We start with a 92-residue minibinder set against D,D-heptose 1,7-bisphosphate phosphatase from an unclassified gammaproteobacterium. Every structure and outcome here is predicted by a model, and none comes from an experiment.

The target: MPKTSTKPIILDRDGVINEDLWGYVTRKEEFKPISGSLKAIQKLTAAGFTVVVATNQACISKKIINKKQLDAVHEYMSSLVQEAGGKIDCIVFCPHAPKDNCSCRKPETGLLIEIEERIGSSLKNSFFIGDKESDLLCATRHGCIPLLVETGYGGKTLTSKHCPPKERCFKDLMDAVSYVLES

The starting design: GEGEDVSEEEFEKFLEMDLDDFKKLLSDEESLEKYINLIRYVLREAKKGNLSREQVKRFYMKVDYVDEFTPQSDELEELDIELDKVAKIYRQ

Predicted structure:
Amino acid sequence: MPKTSTKPIILDRDGVINEDLWGYVTRKEEFKPISGSLKAIQKLTAAGFTVVVATNQACISKKIINKKQLDAVHEYMSSLVQEAGGKIDCIVFCPHAPKDNCSCRKPETGLLIEIEERIGSSLKNSFFIGDKESDLLCATRHGCIPLLVETGYGGKTLTSKHCPPKERCFKDLMDAVSYVLES
Amino acid sequence: GEGEDVSEEEFEKFLEMDLDDFKKLLSDEESLEKYINLIRYVLREAKKGNLSREQVKRFYMKVDYVDEFTPQSDELEELDIELDKVAKIYRQ
């Protein structure tokens, strides 16, 4: 067992960390942090959280971008977080479209299993912050605690039967992180 | 309905539809036909310049949101590709 204790938190990327382009983020210039998200991640890092990102990126299977291009976007995201004083400890992504019937595209839990393998800790009872029904279902299926943000698709997700109670719905990532830090 | 063109008023009603009702369009063959006709309407009207950026954005986001519940077919795959192209144009 590693000697360091792990306090993980799972974040979706689009609509949580960065503005959701109704299309895809294909290059770093299109990656635009939502106001307060970089600072929210810094606060998580300062509080000792292992910050992990789990994101569906069907743009890969649709051949809109390749893995090198996605890596460049993720390197840029990480650099912005670092400039703000935070750290993203792990990024996992699913390259598949729904038609590919894979085990990793949220709401399937394969991305969370991959994270557990990388960090050497269970994600059970960890907060999972997302904006879509697929995030909430993925969290619930894996024994995580879903938190909803209203940025991105979050406004539409409020009408989902899987929407968490109002006390676990937040305006944005900073608001959700304030709740997490008070817990 | 079957054989019925999508009207502007009908399109607006679908834009206002909540997520659970929108997902029901994917639940059977008749409802799926209406969904396909909505996508065809948007592609046609966008090409004519008859839709606002906001209308295209709202429709695209609904389609994107329910994508993981959408049945596999060659027709729907082709329509998804065409809708992505329209979104790219209107997003600029």

The binder sits mainly on its fourth and fifth helices, which surround target W22 with R53, V56, K57, Y60, M61, A87, Y90 and R91. Further along helix 4, binder D64 and Y65 meet target K132 and Y153. The following loop lies against target P98 and K99, while acidic side chains on helix 5 pair with target K62 and K99. This design is our first running best.

## Trial 1: Y65E

Binder Y65, on helix 4, rests against target K132, E133, Y153 and T157, hydrogen bonding to T157 and the E133 backbone. With glutamate here, the design is inferior by the score and has no reliable pose. It probably misses the broad ring, and the new charge may repel target E133.

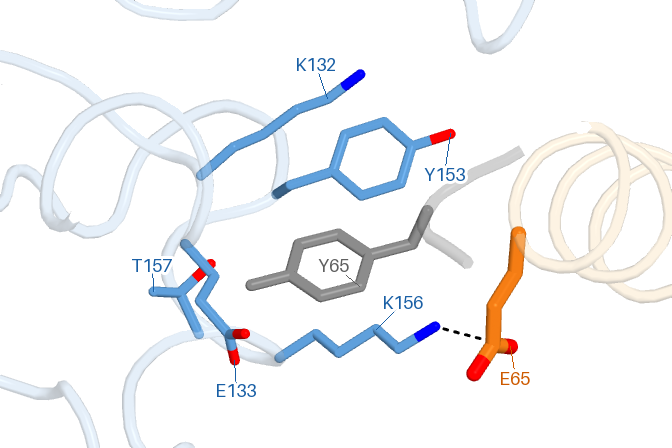
Y65E, with the old side chain in gray, the new one in orange, and target K132, E133, Y153, K156 and T157 in blue. In every panel, a dashed line is a polar contact in that particular model; the text goes by what most predictions agree on, which may be fewer bonds.

## Trial 2: K23F

On helix 2, binder K23 forms a salt bridge with target E133. Phenylalanine comes out about level by the score, so the running best stands. The ring leans on E133, while binder E68 gains contacts with target N56 and R105, and binder Y90 leaves target W22. These gains and losses may cancel.

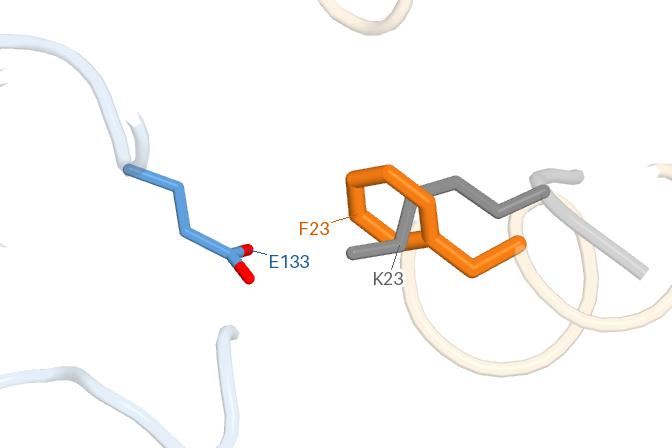
K23F beside target E133.

## Trial 3: R91F

Binder R91, on helix 5, lies against target W22. The mutation to phenylalanine is far inferior by the score, and the binder cannot be placed with confidence. Perhaps a rigid ring fits poorly where a flexible side chain with a polar tip used to be.

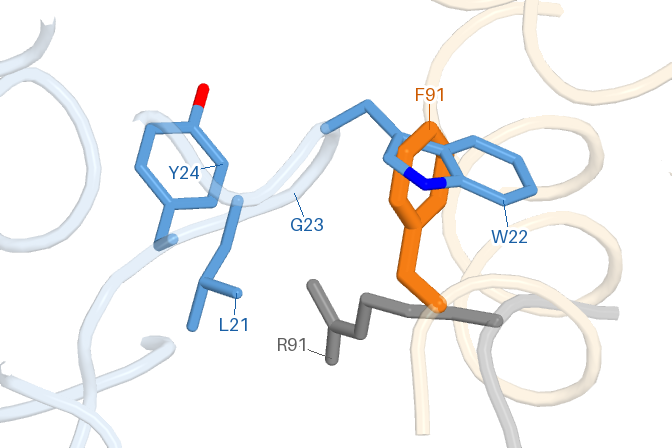
R91F laid onto the earlier design's pose, with target L21, W22, G23 and Y24.

## Trial 4: E68R

Now we reverse the charge of binder E68, a loop residue touching target P98. The result is inferior by the score. There is no dependable pose to inspect, but target R105 and K106 are nearby, so repulsion between positive charges is plausible.

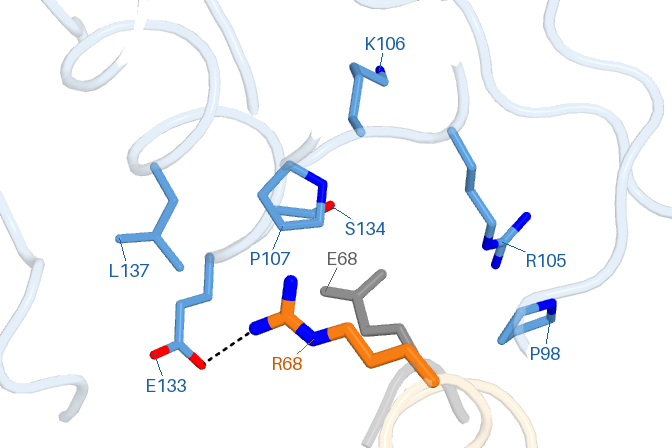
E68R among target residues including P98, R105, K106 and S134.

## Trial 5: K57S

Binder K57, on helix 4, is another neighbor of target W22. By the score, serine is inferior here, and the pose becomes uncertain. Lysine's long hydrocarbon stem can cover part of an aromatic ring, which serine is probably too short to do.

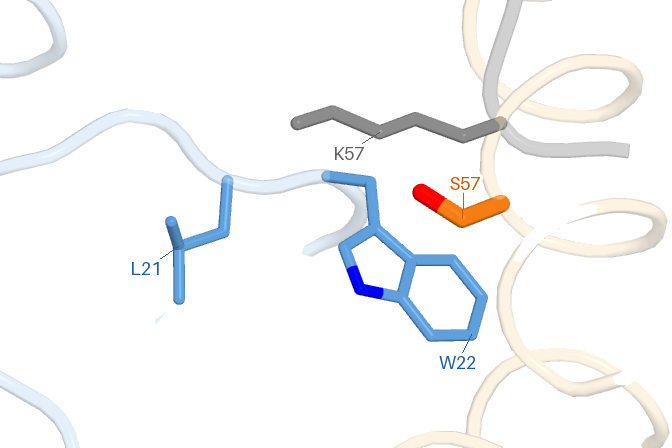
K57S with target L21 and W22.

## Trial 6: D80W

Binder D80, on helix 5, makes a salt bridge to target K62. Tryptophan leaves the score essentially unchanged and is not kept. It only grazes K62, and binder D84 loses its bridge to that lysine too. New salt bridges may compensate: binder D67 trades target P98 for K62, and binder E68 pairs with target R105.

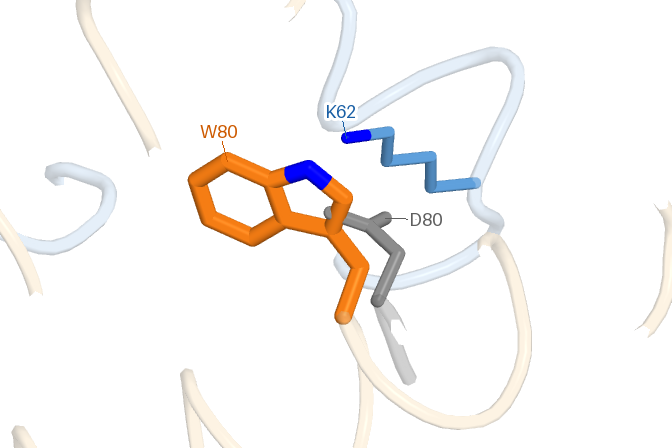
D80W beside target K62.

## Trial 7: D18L

Binder D18 sits in a loop and makes no lasting contact with the target. Leucine proves inferior by the score, with no trustworthy pose. The contacts do not explain this, though aspartate often stabilizes loops and helix ends.

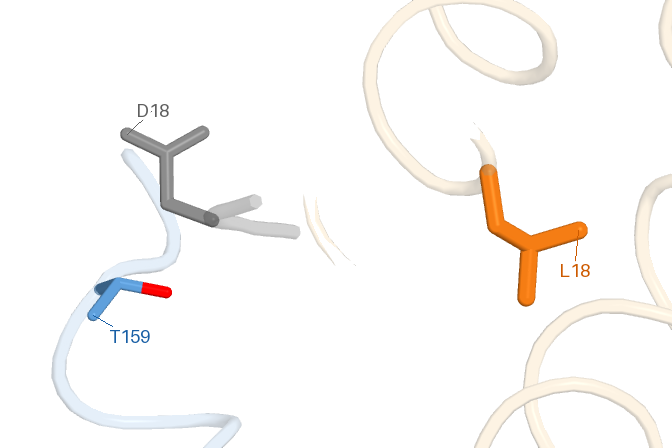
D18L laid onto the earlier design's pose, with target T159.

## Trial 8: R58E

Binder R58, on helix 4, also lacks a steady partner on the target. Glutamate is superior by the score, and R58E becomes the running best. The new side chain forms a salt bridge with target K156, although binder Y90 loses touch with target W22. The likely benefit is that a target lysine now faces an opposite charge.

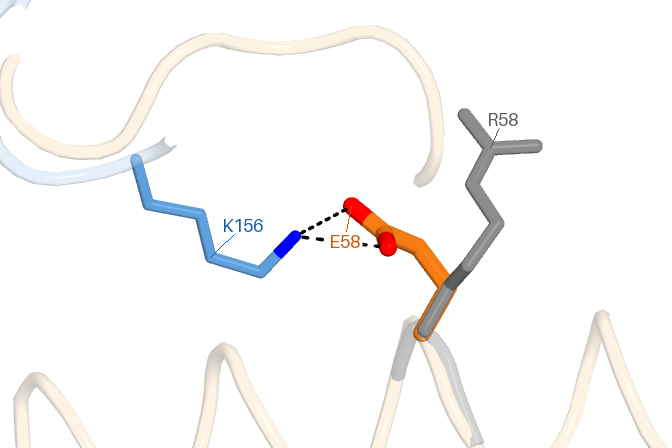
R58E beside target K156.

## Trial 9: K57V

We return to binder K57, against target W22, this time with valine. The variant is far inferior to the running best by the score. Valine still touches W22 and binder Q72 gains a hydrogen bond to the target K99 backbone, but binder V56 loses its W22 contact. A short, branched side chain may fit the tryptophan less well, and it is generally less suited to a helix.

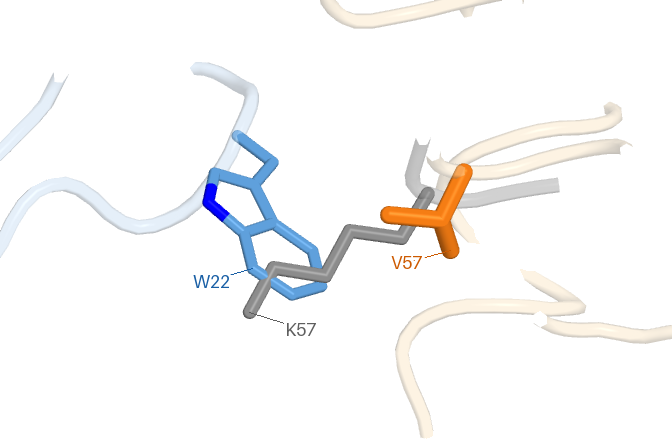
K57V beside target W22.

## Trial 10: E58K

Binder E58, now paired with target K156, changes to lysine. This is inferior by the score, so glutamate stays. The lysine finds no regular partner, and a new hydrogen bond from binder Q72 to target N101 evidently does not make up for it. Both positive residues trail glutamate here, which supports the charge explanation.

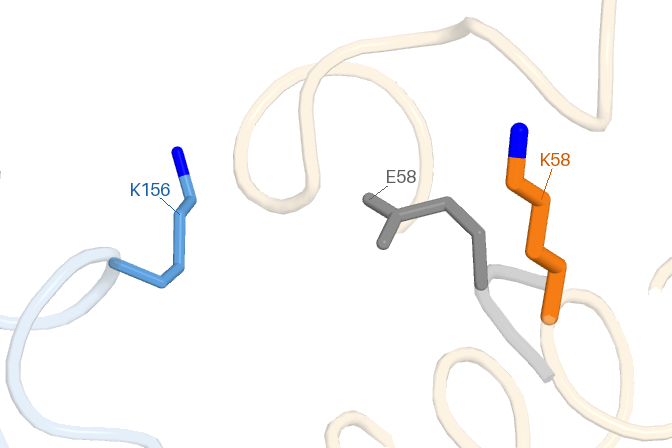
E58K beside target K156.

## Trial 11: E77F

On helix 5, binder E77 holds a salt bridge with target K99. Phenylalanine gives a design that is superior by the score, so E77F joins R58E in the running best. The ring nestles against target K62, A97 and K99, while binder E68 gains contacts with target N56, K132 and S134. The alanine and the lysine stems probably offer a nonpolar patch, and the loop's new contacts may help too.

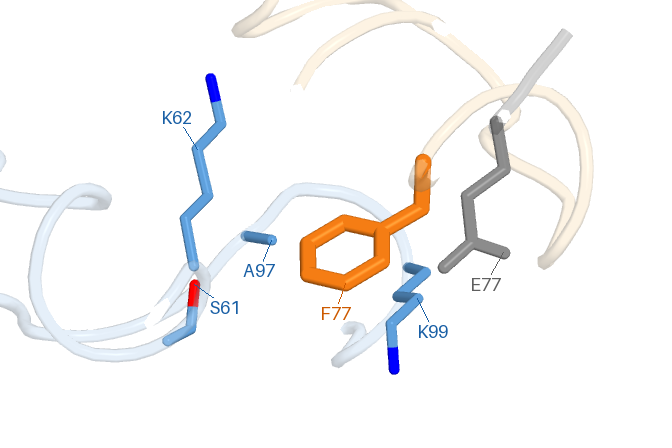
E77F with target S61, K62, A97 and K99.

## Trial 12: D64T

Binder D64, on helix 4, forms a salt bridge with target K132, and both touches and hydrogen bonds to target Y153. Threonine roughly ties by the score, and we keep aspartate. Of these contacts, only the hydrogen bond survives. Elsewhere, binder D67 leaves target P98 and binder D20 gains a hydrogen bond to the target K161 backbone, so the salt bridge may be either dispensable or compensated.

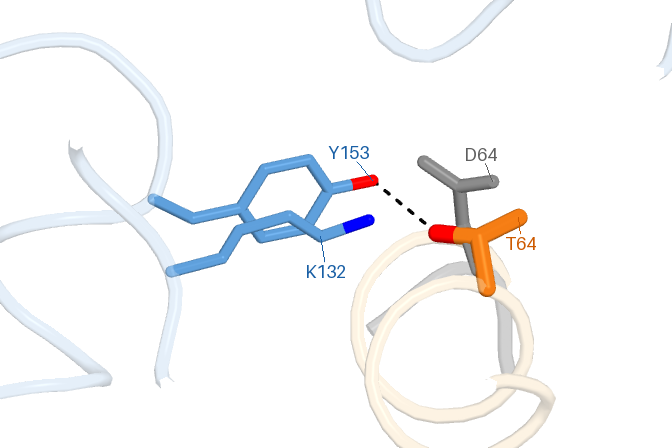
D64T with target K132 and Y153.

## Trial 13: K57T

Threonine now replaces binder K57 alongside target W22. By the score, it is far inferior. It keeps the W22 contact, but binder A87 loses its own. Serine, valine and threonine are all shorter than lysine, uncharged and less favorable in a helix, and any of these differences could be responsible.

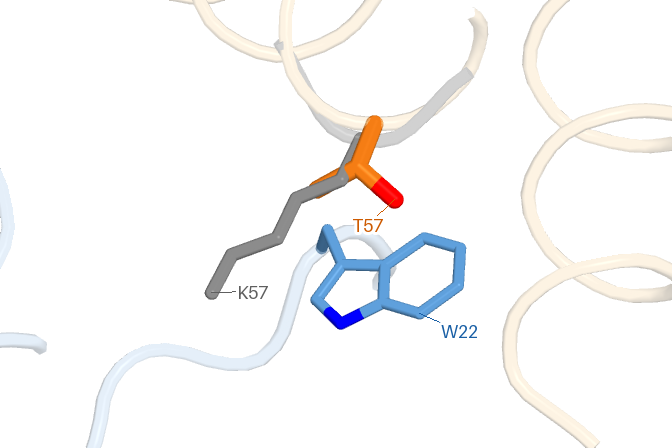
K57T beside target W22.

## Trial 14: R91Q

Binder R91, still resting on target W22, becomes glutamine. The design is inferior by the score, even though glutamine touches W22 and hydrogen bonds to its backbone. The contacts alone give no reason. Since phenylalanine also fell short, arginine's reach or charge may matter.

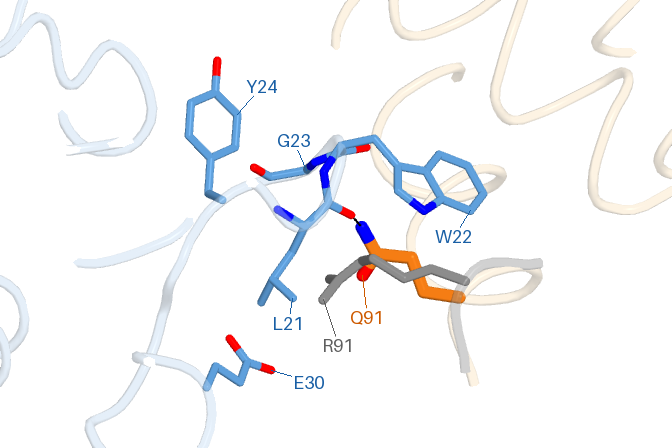
R91Q with target L21, W22, G23, Y24 and E30.

## Trial 15: E68D

In the running best, binder E68 hydrogen bonds to target N56 and S134, touches R105 and S134, and forms a salt bridge with K132. Shortening it to aspartate is superior by the score, and the mutation is carried forward. Aspartate keeps both hydrogen bonds and pairs with target R105 in place of K132, while binder D67 gives up its own bridge to R105. The shorter acid may sit more neatly in this positive site, which also fits the drop seen with arginine.

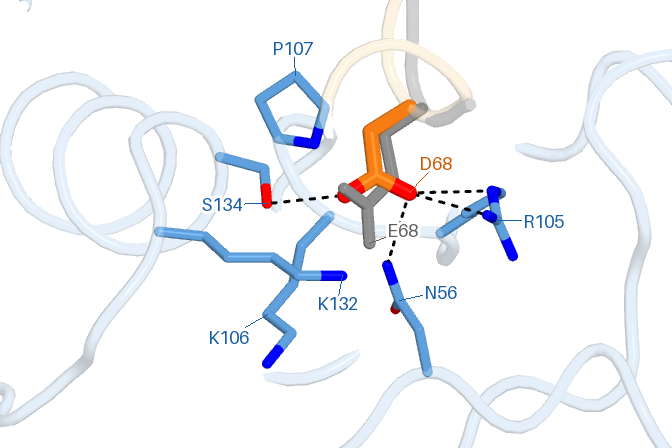
E68D with target N56, R105, K106, P107, K132 and S134.

## The resulting design

The overall best is R58E/E68D/E77F. It is far superior to the start by the score, and its interface is predicted with confidence.

Its sequence: GEGEDVSEEEFEKFLEMDLDDFKKLLSDEESLEKYINLIRYVLREAKKGNLSREQVKEFYMKVDYVDDFTPQSDELFELDIELDKVAKIYRQ

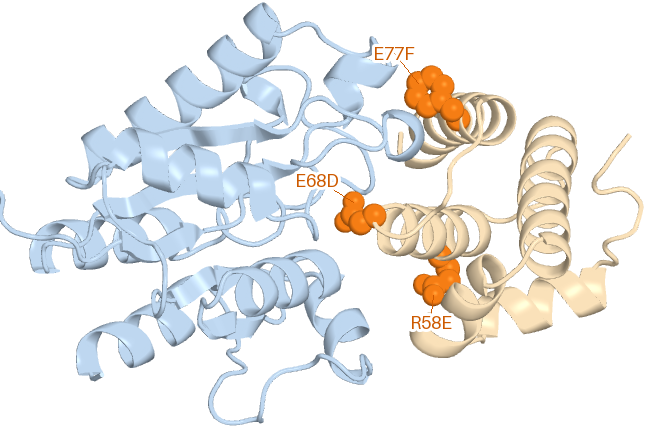
The whole final complex, with the target in pale blue, the binder in pale orange and the R58E/E68D/E77F side chains as orange spheres.

## What this target wants

The predictions favor a binder that encloses target W22, using R53, K57, Y60, A87 and R91. Long, flexible, positive side chains do best among those tried at binder positions 57 and 91. They also favor keeping binder Y65, whose ring and hydrogen bonds serve the patch around target E133, Y153 and T157.

The target's positive residues call for different partners. The predictions prefer glutamate at binder position 58, facing target K156, and aspartate at binder position 68, among target N56, R105 and S134. Between target K62 and K99, however, phenylalanine at binder position 77 is preferred to a salt bridge. Binder positions 23, 64 and 80 look more forgiving, though each was tested with only one substitution.

For predicted binding, avoid positive charge at binder positions 58 and 68, short side chains at 57, glutamate at 65, and phenylalanine or glutamine at 91. Leucine at binder position 18 is also disfavored, even though the aspartate it replaces has no steady contact with the target.